The target is the bacterial thiamine biosynthesis protein ThiS.

Target sequence: MSVTIYLNQQAIELIASSSLQQLHSQLNLPAQGCVFSINGHVVPKSEWEQTMLSSGDQISLFQAIAGG

Starting nanobody, numbered sequentially along the chain: QVQLVETGGGLVQPGGSLRLSCTASGFTFSGYAMNWVRQAPGKGLEWLSGIEDRGGKKYYADSVKGRFTISRDNAKNTLYLQMNSLQPDDTAVYFCARIPNGPDDTDEDYWGQGTQVTVSS

All structures and outcomes described here are computed predictions, and none has been measured.

The first candidate carries Ile99Leu and Asn101Gln in the binder's CDR3, and its predicted binding shows a loss relative to the starting design. Neither design is placed reliably on the target, so contacts cannot explain the difference. The starting design remains the reference, the best design so far, from which each candidate is made.

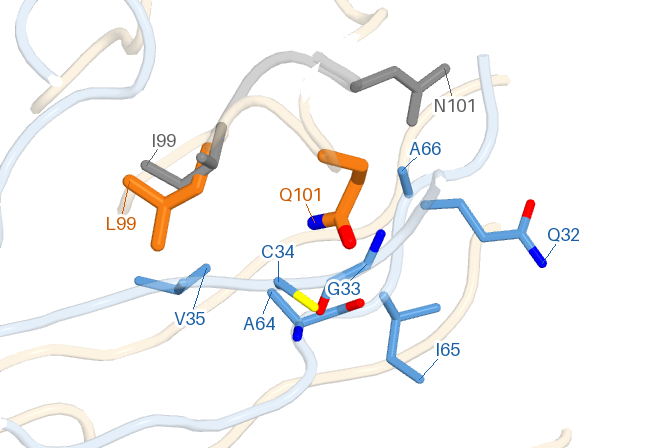
Ile99Leu and Asn101Gln near target Gln32 to Val35 and Ala64 to Ala66, with the old binder laid onto the new pose, old side chains in gray, new ones in orange and target residues in blue. Throughout, dashed lines are the polar contacts of just the one model drawn; some don't hold up in repeat predictions, and the text doesn't count them.

The candidate with Asn35Leu in CDR1 and Asn101Tyr in CDR3 is expected to bind less strongly than the reference. Its position on the target is also uncertain, which leaves no structural basis for blaming either of the larger, less polar side chains. Both edits are dropped.

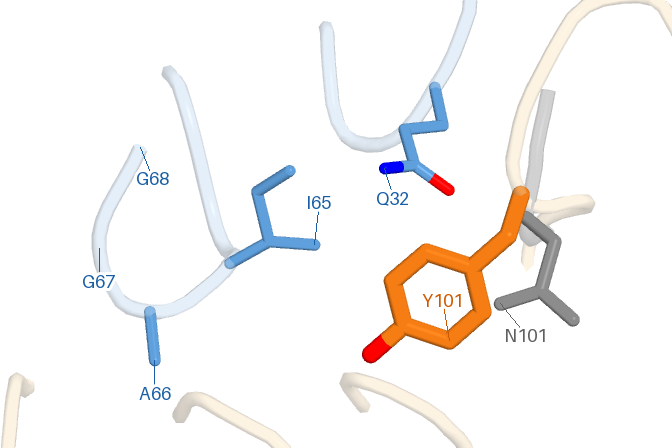
Asn101Tyr beside target Gln32 and Ile65 to Gly68.

Once Asn101Gly is introduced, the binder is predicted to hold the target more tightly. A well-defined complex appears, with the backbone of binder Gly101 hydrogen bonding to target Gln32. Glycine has no side chain and permits unusual backbone angles, which may let CDR3 settle close to the target. This candidate becomes the reference.

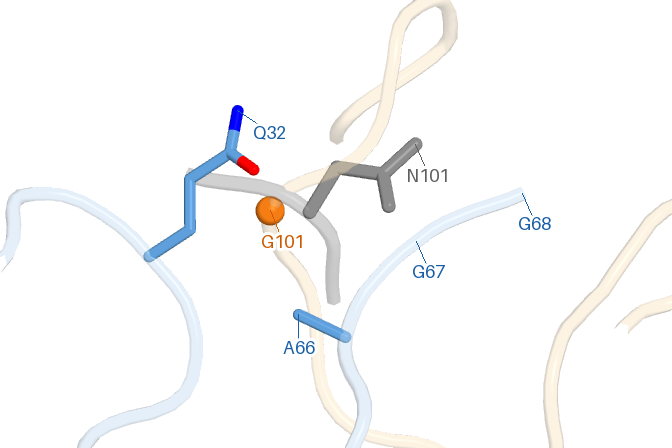
Asn101Gly beside target Gln32 and Ala66 to Gly68.

For Pro100Ala in CDR3, the computed result is a gain in binding over the reference. Binder Pro100 only grazes target Gly33, Ala66 and Gly67, whereas the backbone of Ala100 hydrogen bonds to target Lys45. Removing the proline ring plausibly frees the loop to reach this lysine. The edit is kept, although binder Asp109 loses its contact with target Pro44.

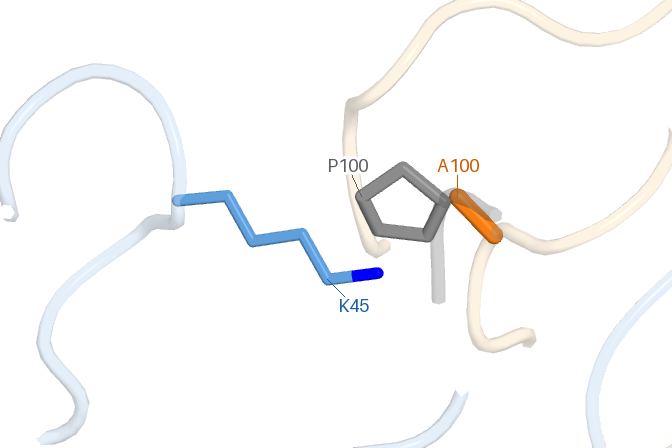
Pro100Ala beside target Lys45.

The Gly31Tyr candidate, edited in CDR1, is predicted to bind about as strongly as the reference. Glycine and tyrosine alike make only marginal contact with target Gly67 and Gly68, so the added ring appears to find no surface to cover. The edit is not kept.

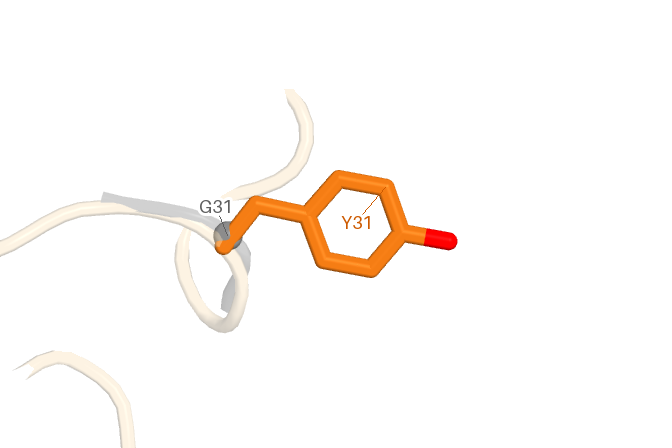
Gly31Tyr, with no target residue close enough to be drawn.

With Ala100Leu and Asp107Trp in CDR3, the binder is expected to hold the target more loosely. Binder Leu100 merely brushes the target and lacks the backbone bond to target Lys45, while Trp107 finds no steady partner. Binder Trp111 gains contact with target Phe62, but binder Gln39 and Ile99 lose their hydrogen bonds to target Gly40 and Gly67, respectively. The added bulk may displace the loop, and the reference stands.

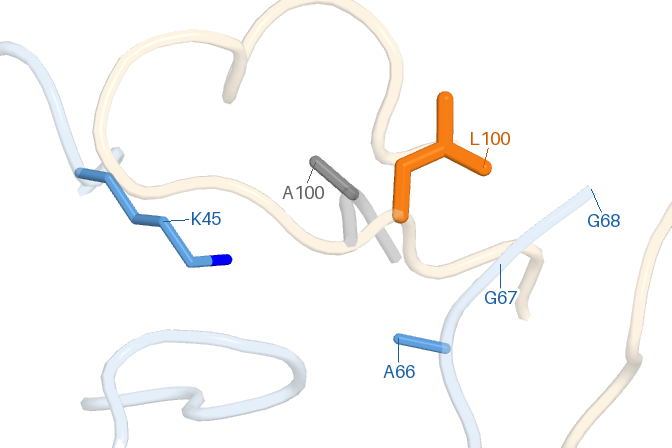
Ala100Leu beside target Lys45 and Ala66 to Gly68.

Modelled binding for Ala33Val in CDR1 shows a loss relative to the reference. Binder Ala33 rests against target Ile65 and shares a backbone-to-backbone hydrogen bond with target Gly67; with valine, the complex is no longer reliably defined. Main chains this close probably suit a methyl group better than a branched side chain, and alanine stays.

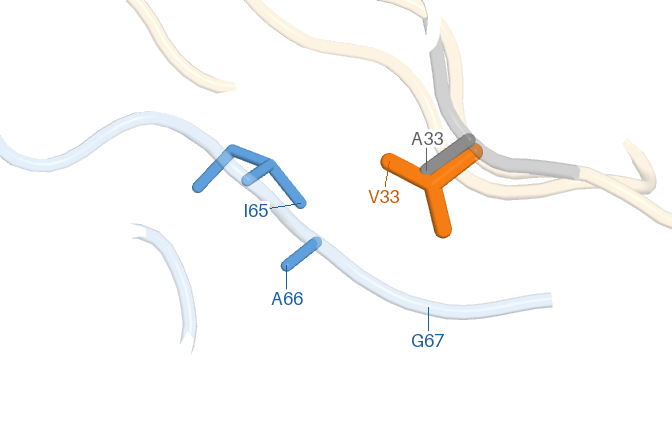
Ala33Val beside target Ile65, Ala66 and Gly67.

The candidate combining Lys58Ala in CDR2 with Glu108Asp in CDR3 is predicted to bind more strongly. Binder position 58 has no stable target contact before or after. Glu108 has none either, but Asp108 lies against target Ser46, hydrogen bonds to it, and also bonds to the backbone of target Lys45 and Ser46. The shorter side chain may position its carboxylate well for the backbone NH groups of this helical segment. Binder Gly102 and Asp109 also gain bonds to target Lys45, and Asp109 again meets target Pro44. Neither edit is tested alone, and both are carried forward.

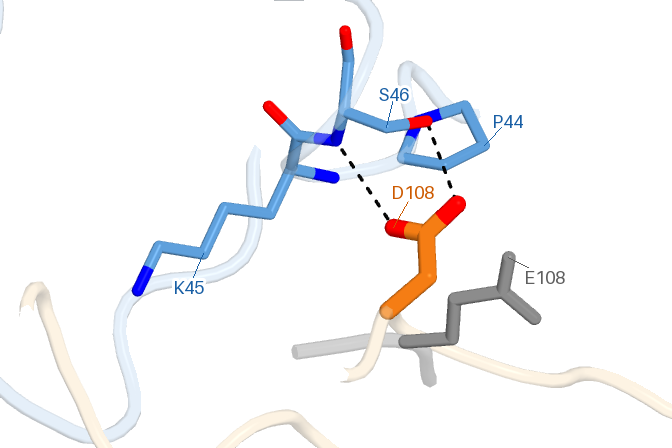
Glu108Asp beside target Pro44, Lys45 and Ser46.

Once Ala33Trp in CDR1 and Pro103Ala in CDR3 are made, predicted binding weakens. Binder Trp33 keeps the backbone bond to target Gly67 and spreads across target Ile65 to Gly67. However, binder Tyr32, Asn35 and Trp47 lose their packing against target Gly68, Ala64 and Ile65, respectively, and Ala103 lacks the proline's contact with target Ala31. The indole may gain its contacts at its neighbours' expense. Neither edit is kept.

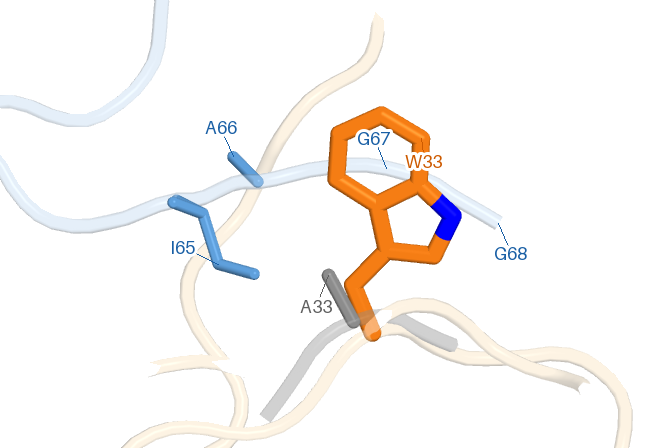
Ala33Trp beside target Ile65 to Gly68.

For the CDR1 pair Gly31Leu and Tyr32Thr, the computed result is a loss in binding. Binder position 31 stays peripheral, and Thr32, like the tyrosine, contacts target Gly68. Binder Arg98 gains a bond to the backbone of that glycine, and Asp109 a salt bridge with target Lys45, but binder Gln39, Leu45 and Gly102 lose interactions with target Gly40, Val42 and Lys45, respectively. Such scattered changes suggest a shift of the whole binder. The reference is unchanged.

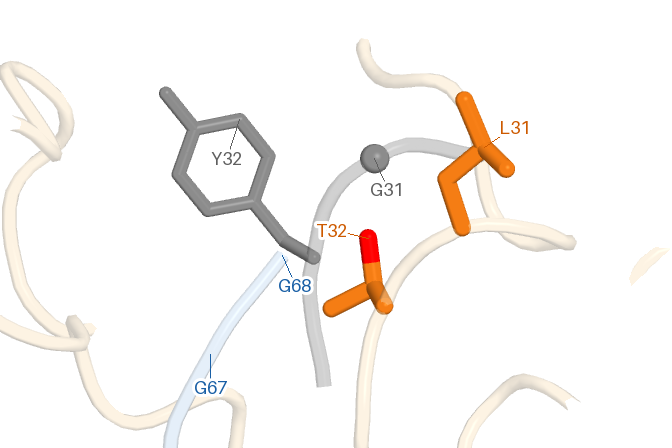
Gly31Leu and Tyr32Thr beside target Gly67 and Gly68.

The candidate with Tyr59Arg in CDR2 and Gly101Asn in CDR3 is expected to bind far less strongly. Binder Arg59 still meets target Ile65. Asn101 touches target Gln32 and bonds to the backbone of target Gly67, but the glycine's backbone bond to Gln32 is gone. Binder Asp108 loses its packing against target Ser46, and Asp109 its contact with target Pro44 and bond to Lys45. A side chain at 101 may distort CDR3, though the arginine could also contribute. Both edits are discarded.

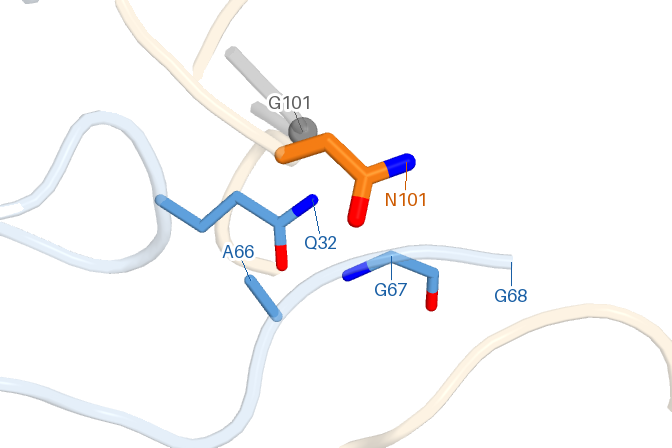
Gly101Asn beside target Gln32 and Ala66 to Gly68.

With Ala33Leu in CDR1 and Tyr59Val in CDR2, the binder is predicted to hold the target far more loosely. Both original residues lie against target Ile65, and the candidate has no dependable placement. Enlarging one while shrinking the other plausibly spoils the fit around this hydrophobic side chain. The reference stands.

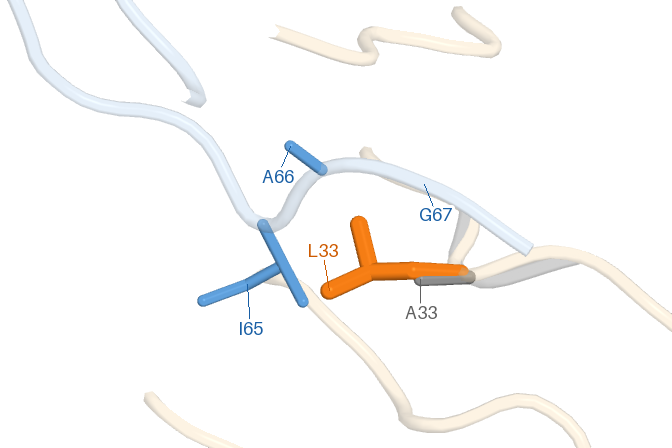
Ala33Leu near target Ile65 to Gly67, with the variant laid onto the earlier design's pose.

Modelled binding for Glu52Lys in CDR2 with Gly102Ser in CDR3 shows a gain over the reference. Binder Lys52 lightly touches target Ile65, where the glutamate has no steady contact, and Ser102 preserves the backbone bond to target Lys45. The backbone of binder Asp104 now also bonds to that lysine, and binder Asp53 reaches target Gly68, while Asn35 leaves target Ala64. The benefit may be indirect and cannot be assigned to one edit. Both enter the reference.

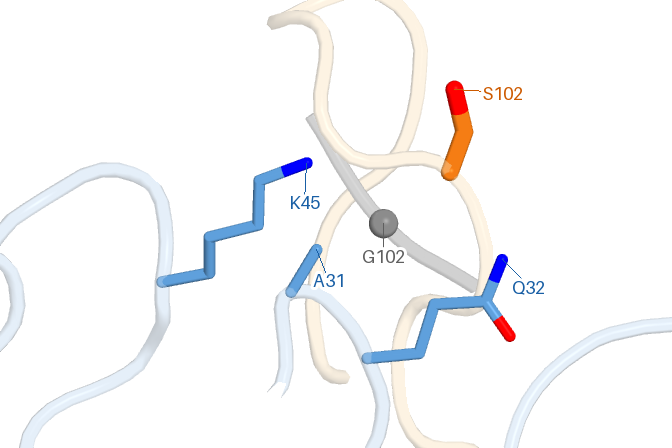
Gly102Ser beside target Ala31, Gln32 and Lys45.

The Tyr32Gln candidate, edited in CDR1, is predicted to bind less strongly. Binder Tyr32 sits against target Gly68, whereas glutamine only skims target Gly67 and Gly68. Binder Asn35 regains target Ala64, but Asp53 loses target Gly68, and binder Ser102 and Asp104 lose their bonds to target Lys45. A flat ring likely covers the exposed glycine backbone better than a flexible amide does. Tyrosine is retained.

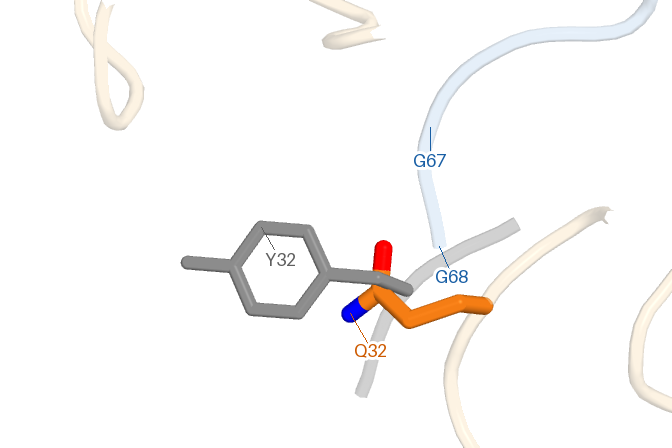
Tyr32Gln beside target Gly67 and Gly68.

Once Gly31Gln and Asn35Ile are placed in CDR1, binding is expected to be far weaker. In the reference, binder Gly31 hardly meets the target, while Asn35 contacts target Ile65 and hydrogen bonds to its backbone. The candidate cannot be placed with confidence. An isoleucine side chain cannot form that bond, which makes position 35 the likelier cause, although it is not isolated. Both edits are dropped.

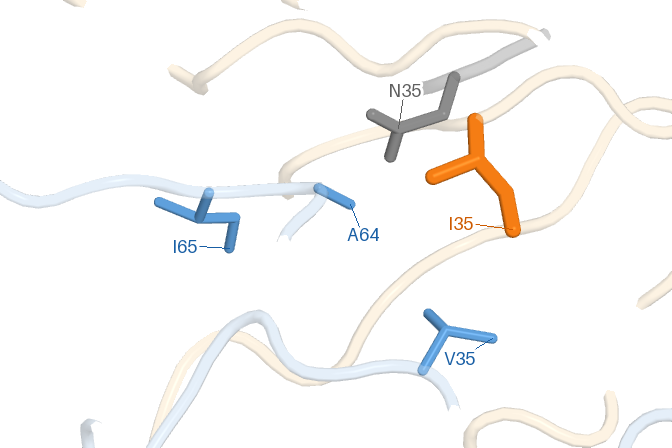
Asn35Ile beside target Val35, Ala64 and Ile65.

For Asp53Gly in CDR2 with Asp105Pro in CDR3, the predicted result is a gain in binding. Neither new residue contacts the target steadily, and the contact of binder Asp53 with target Gly68 is lost. Elsewhere, binder Ala100 settles against target Lys45, and the backbones of binder Ser102 and Asp107 gain bonds to target Gln32 and Lys45, respectively. Proline may stabilize a favorable loop shape, or removing negative charge may help. This candidate becomes the reference.

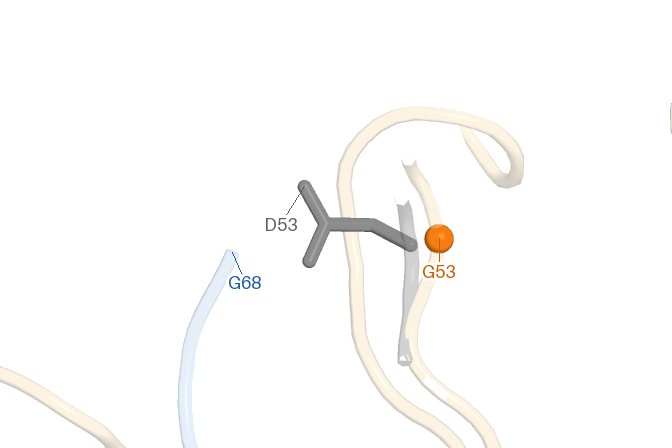
Asp53Gly beside target Gly68.

The CDR1 candidate with Ala33Ile and Asn35Ser is expected to bind far less strongly. Both original residues touch target Ile65 and bond to the target backbone, and without them no reliable complex emerges. Isoleucine may crowd the close approach at 33, while serine may be too short to replace asparagine at 35. Neither edit is kept.

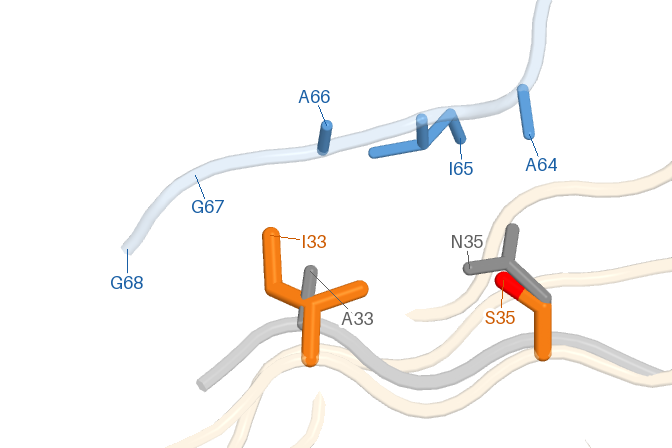
Ala33Ile and Asn35Ser beside target Ala64 to Gly68.

With Arg54Lys in CDR2 and Gly101Asp in CDR3, the binder is predicted to hold the target more loosely. Binder Lys54 gains a faint contact with target Gly68. Gly101 by now touches the target only lightly, whereas Asp101 presses against target Ala66 and Gly67 and bonds to the latter's backbone. Binder Ala33 and Lys52 also gain contacts nearby. In exchange, binder Tyr32 leaves target Gly68, and binder Ile99 and Ser102 lose backbone bonds to target Gly67 and Gln32, respectively. The new contacts apparently do not repay those displaced, and the reference stands.

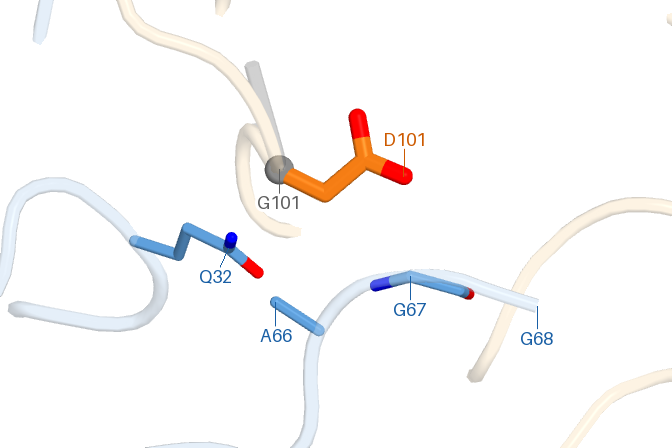
Gly101Asp beside target Gln32 and Ala66 to Gly68.

Computed binding for Asp109Lys in CDR3 shows a large loss. Binder Asp109 lies against target Pro44 and Lys45 and bonds to the backbone of the latter, while Lys109 contacts target Val35 instead. Binder Ala100 and Ser102 lose their interactions with target Lys45, and binder Leu45 leaves target Val42. The charge reversal removes a hydrogen bond acceptor and probably repels the target lysine. Aspartate is retained.

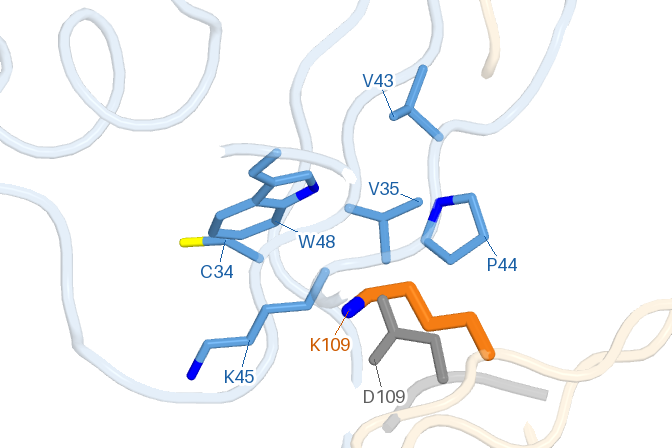
Asp109Lys among target Cys34, Val35, Val43 to Lys45 and Trp48.

The best design overall is the reference reached with Asp53Gly and Asp105Pro, which also carries Glu52Lys, Lys58Ala, Pro100Ala, Asn101Gly, Gly102Ser and Glu108Asp. It is predicted to bind far better than the starting design, with a confidently modelled interface.

Final sequence: QVQLVETGGGLVQPGGSLRLSCTASGFTFSGYAMNWVRQAPGKGLEWLSGIKGRGGKAYYADSVKGRFTISRDNAKNTLYLQMNSLQPDDTAVYFCARIAGSPDPTDDDYWGQGTQVTVSS

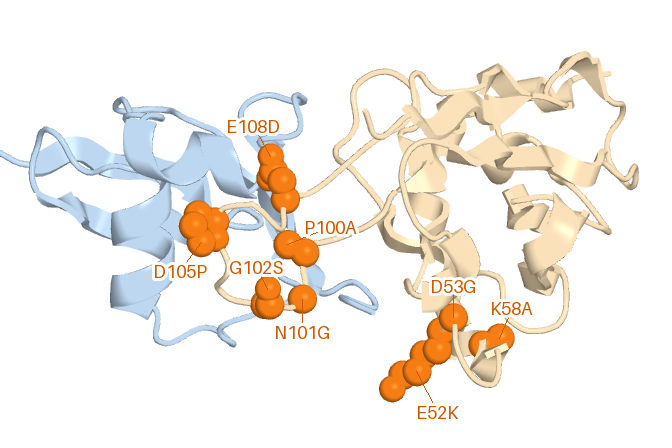
The whole final complex, with the target in pale blue, the binder in pale orange and side chains that differ from the start as orange spheres.

The predictions favor a binder that fits closely around the target's C-terminal tail, Ala64 to Gly68. This calls for a small alanine at binder position 33, a hydrogen-bonding asparagine at 35 and an aromatic tyrosine at 32, with binder Trp47 and Tyr59 against target Ile65 and the backbones of binder Ala33 and Ile99 bonded to target Gly67. Hydrophobic framework residues Val37, Leu45, Trp47 and Trp111 together cover target Val35, Val42 and Phe62, and binder Gln39 bonds to target Gly40, although no edit tests these framework positions.

Around target Pro44, Lys45 and Ser46, the predictions favor aspartates at binder positions 108 and 109, and a CDR3 with small residues at 100 and 101 that offers its backbone to target Lys45 and Gln32. They disfavor a larger side chain at 33, lysine at 109 and loss of the ring at 32, as well as, mostly on the evidence of paired edits, replacement of Asn35 and bulk at 100 or 101. Added contacts at an edited position are not expected to help if they displace the surrounding packing and backbone hydrogen bonds.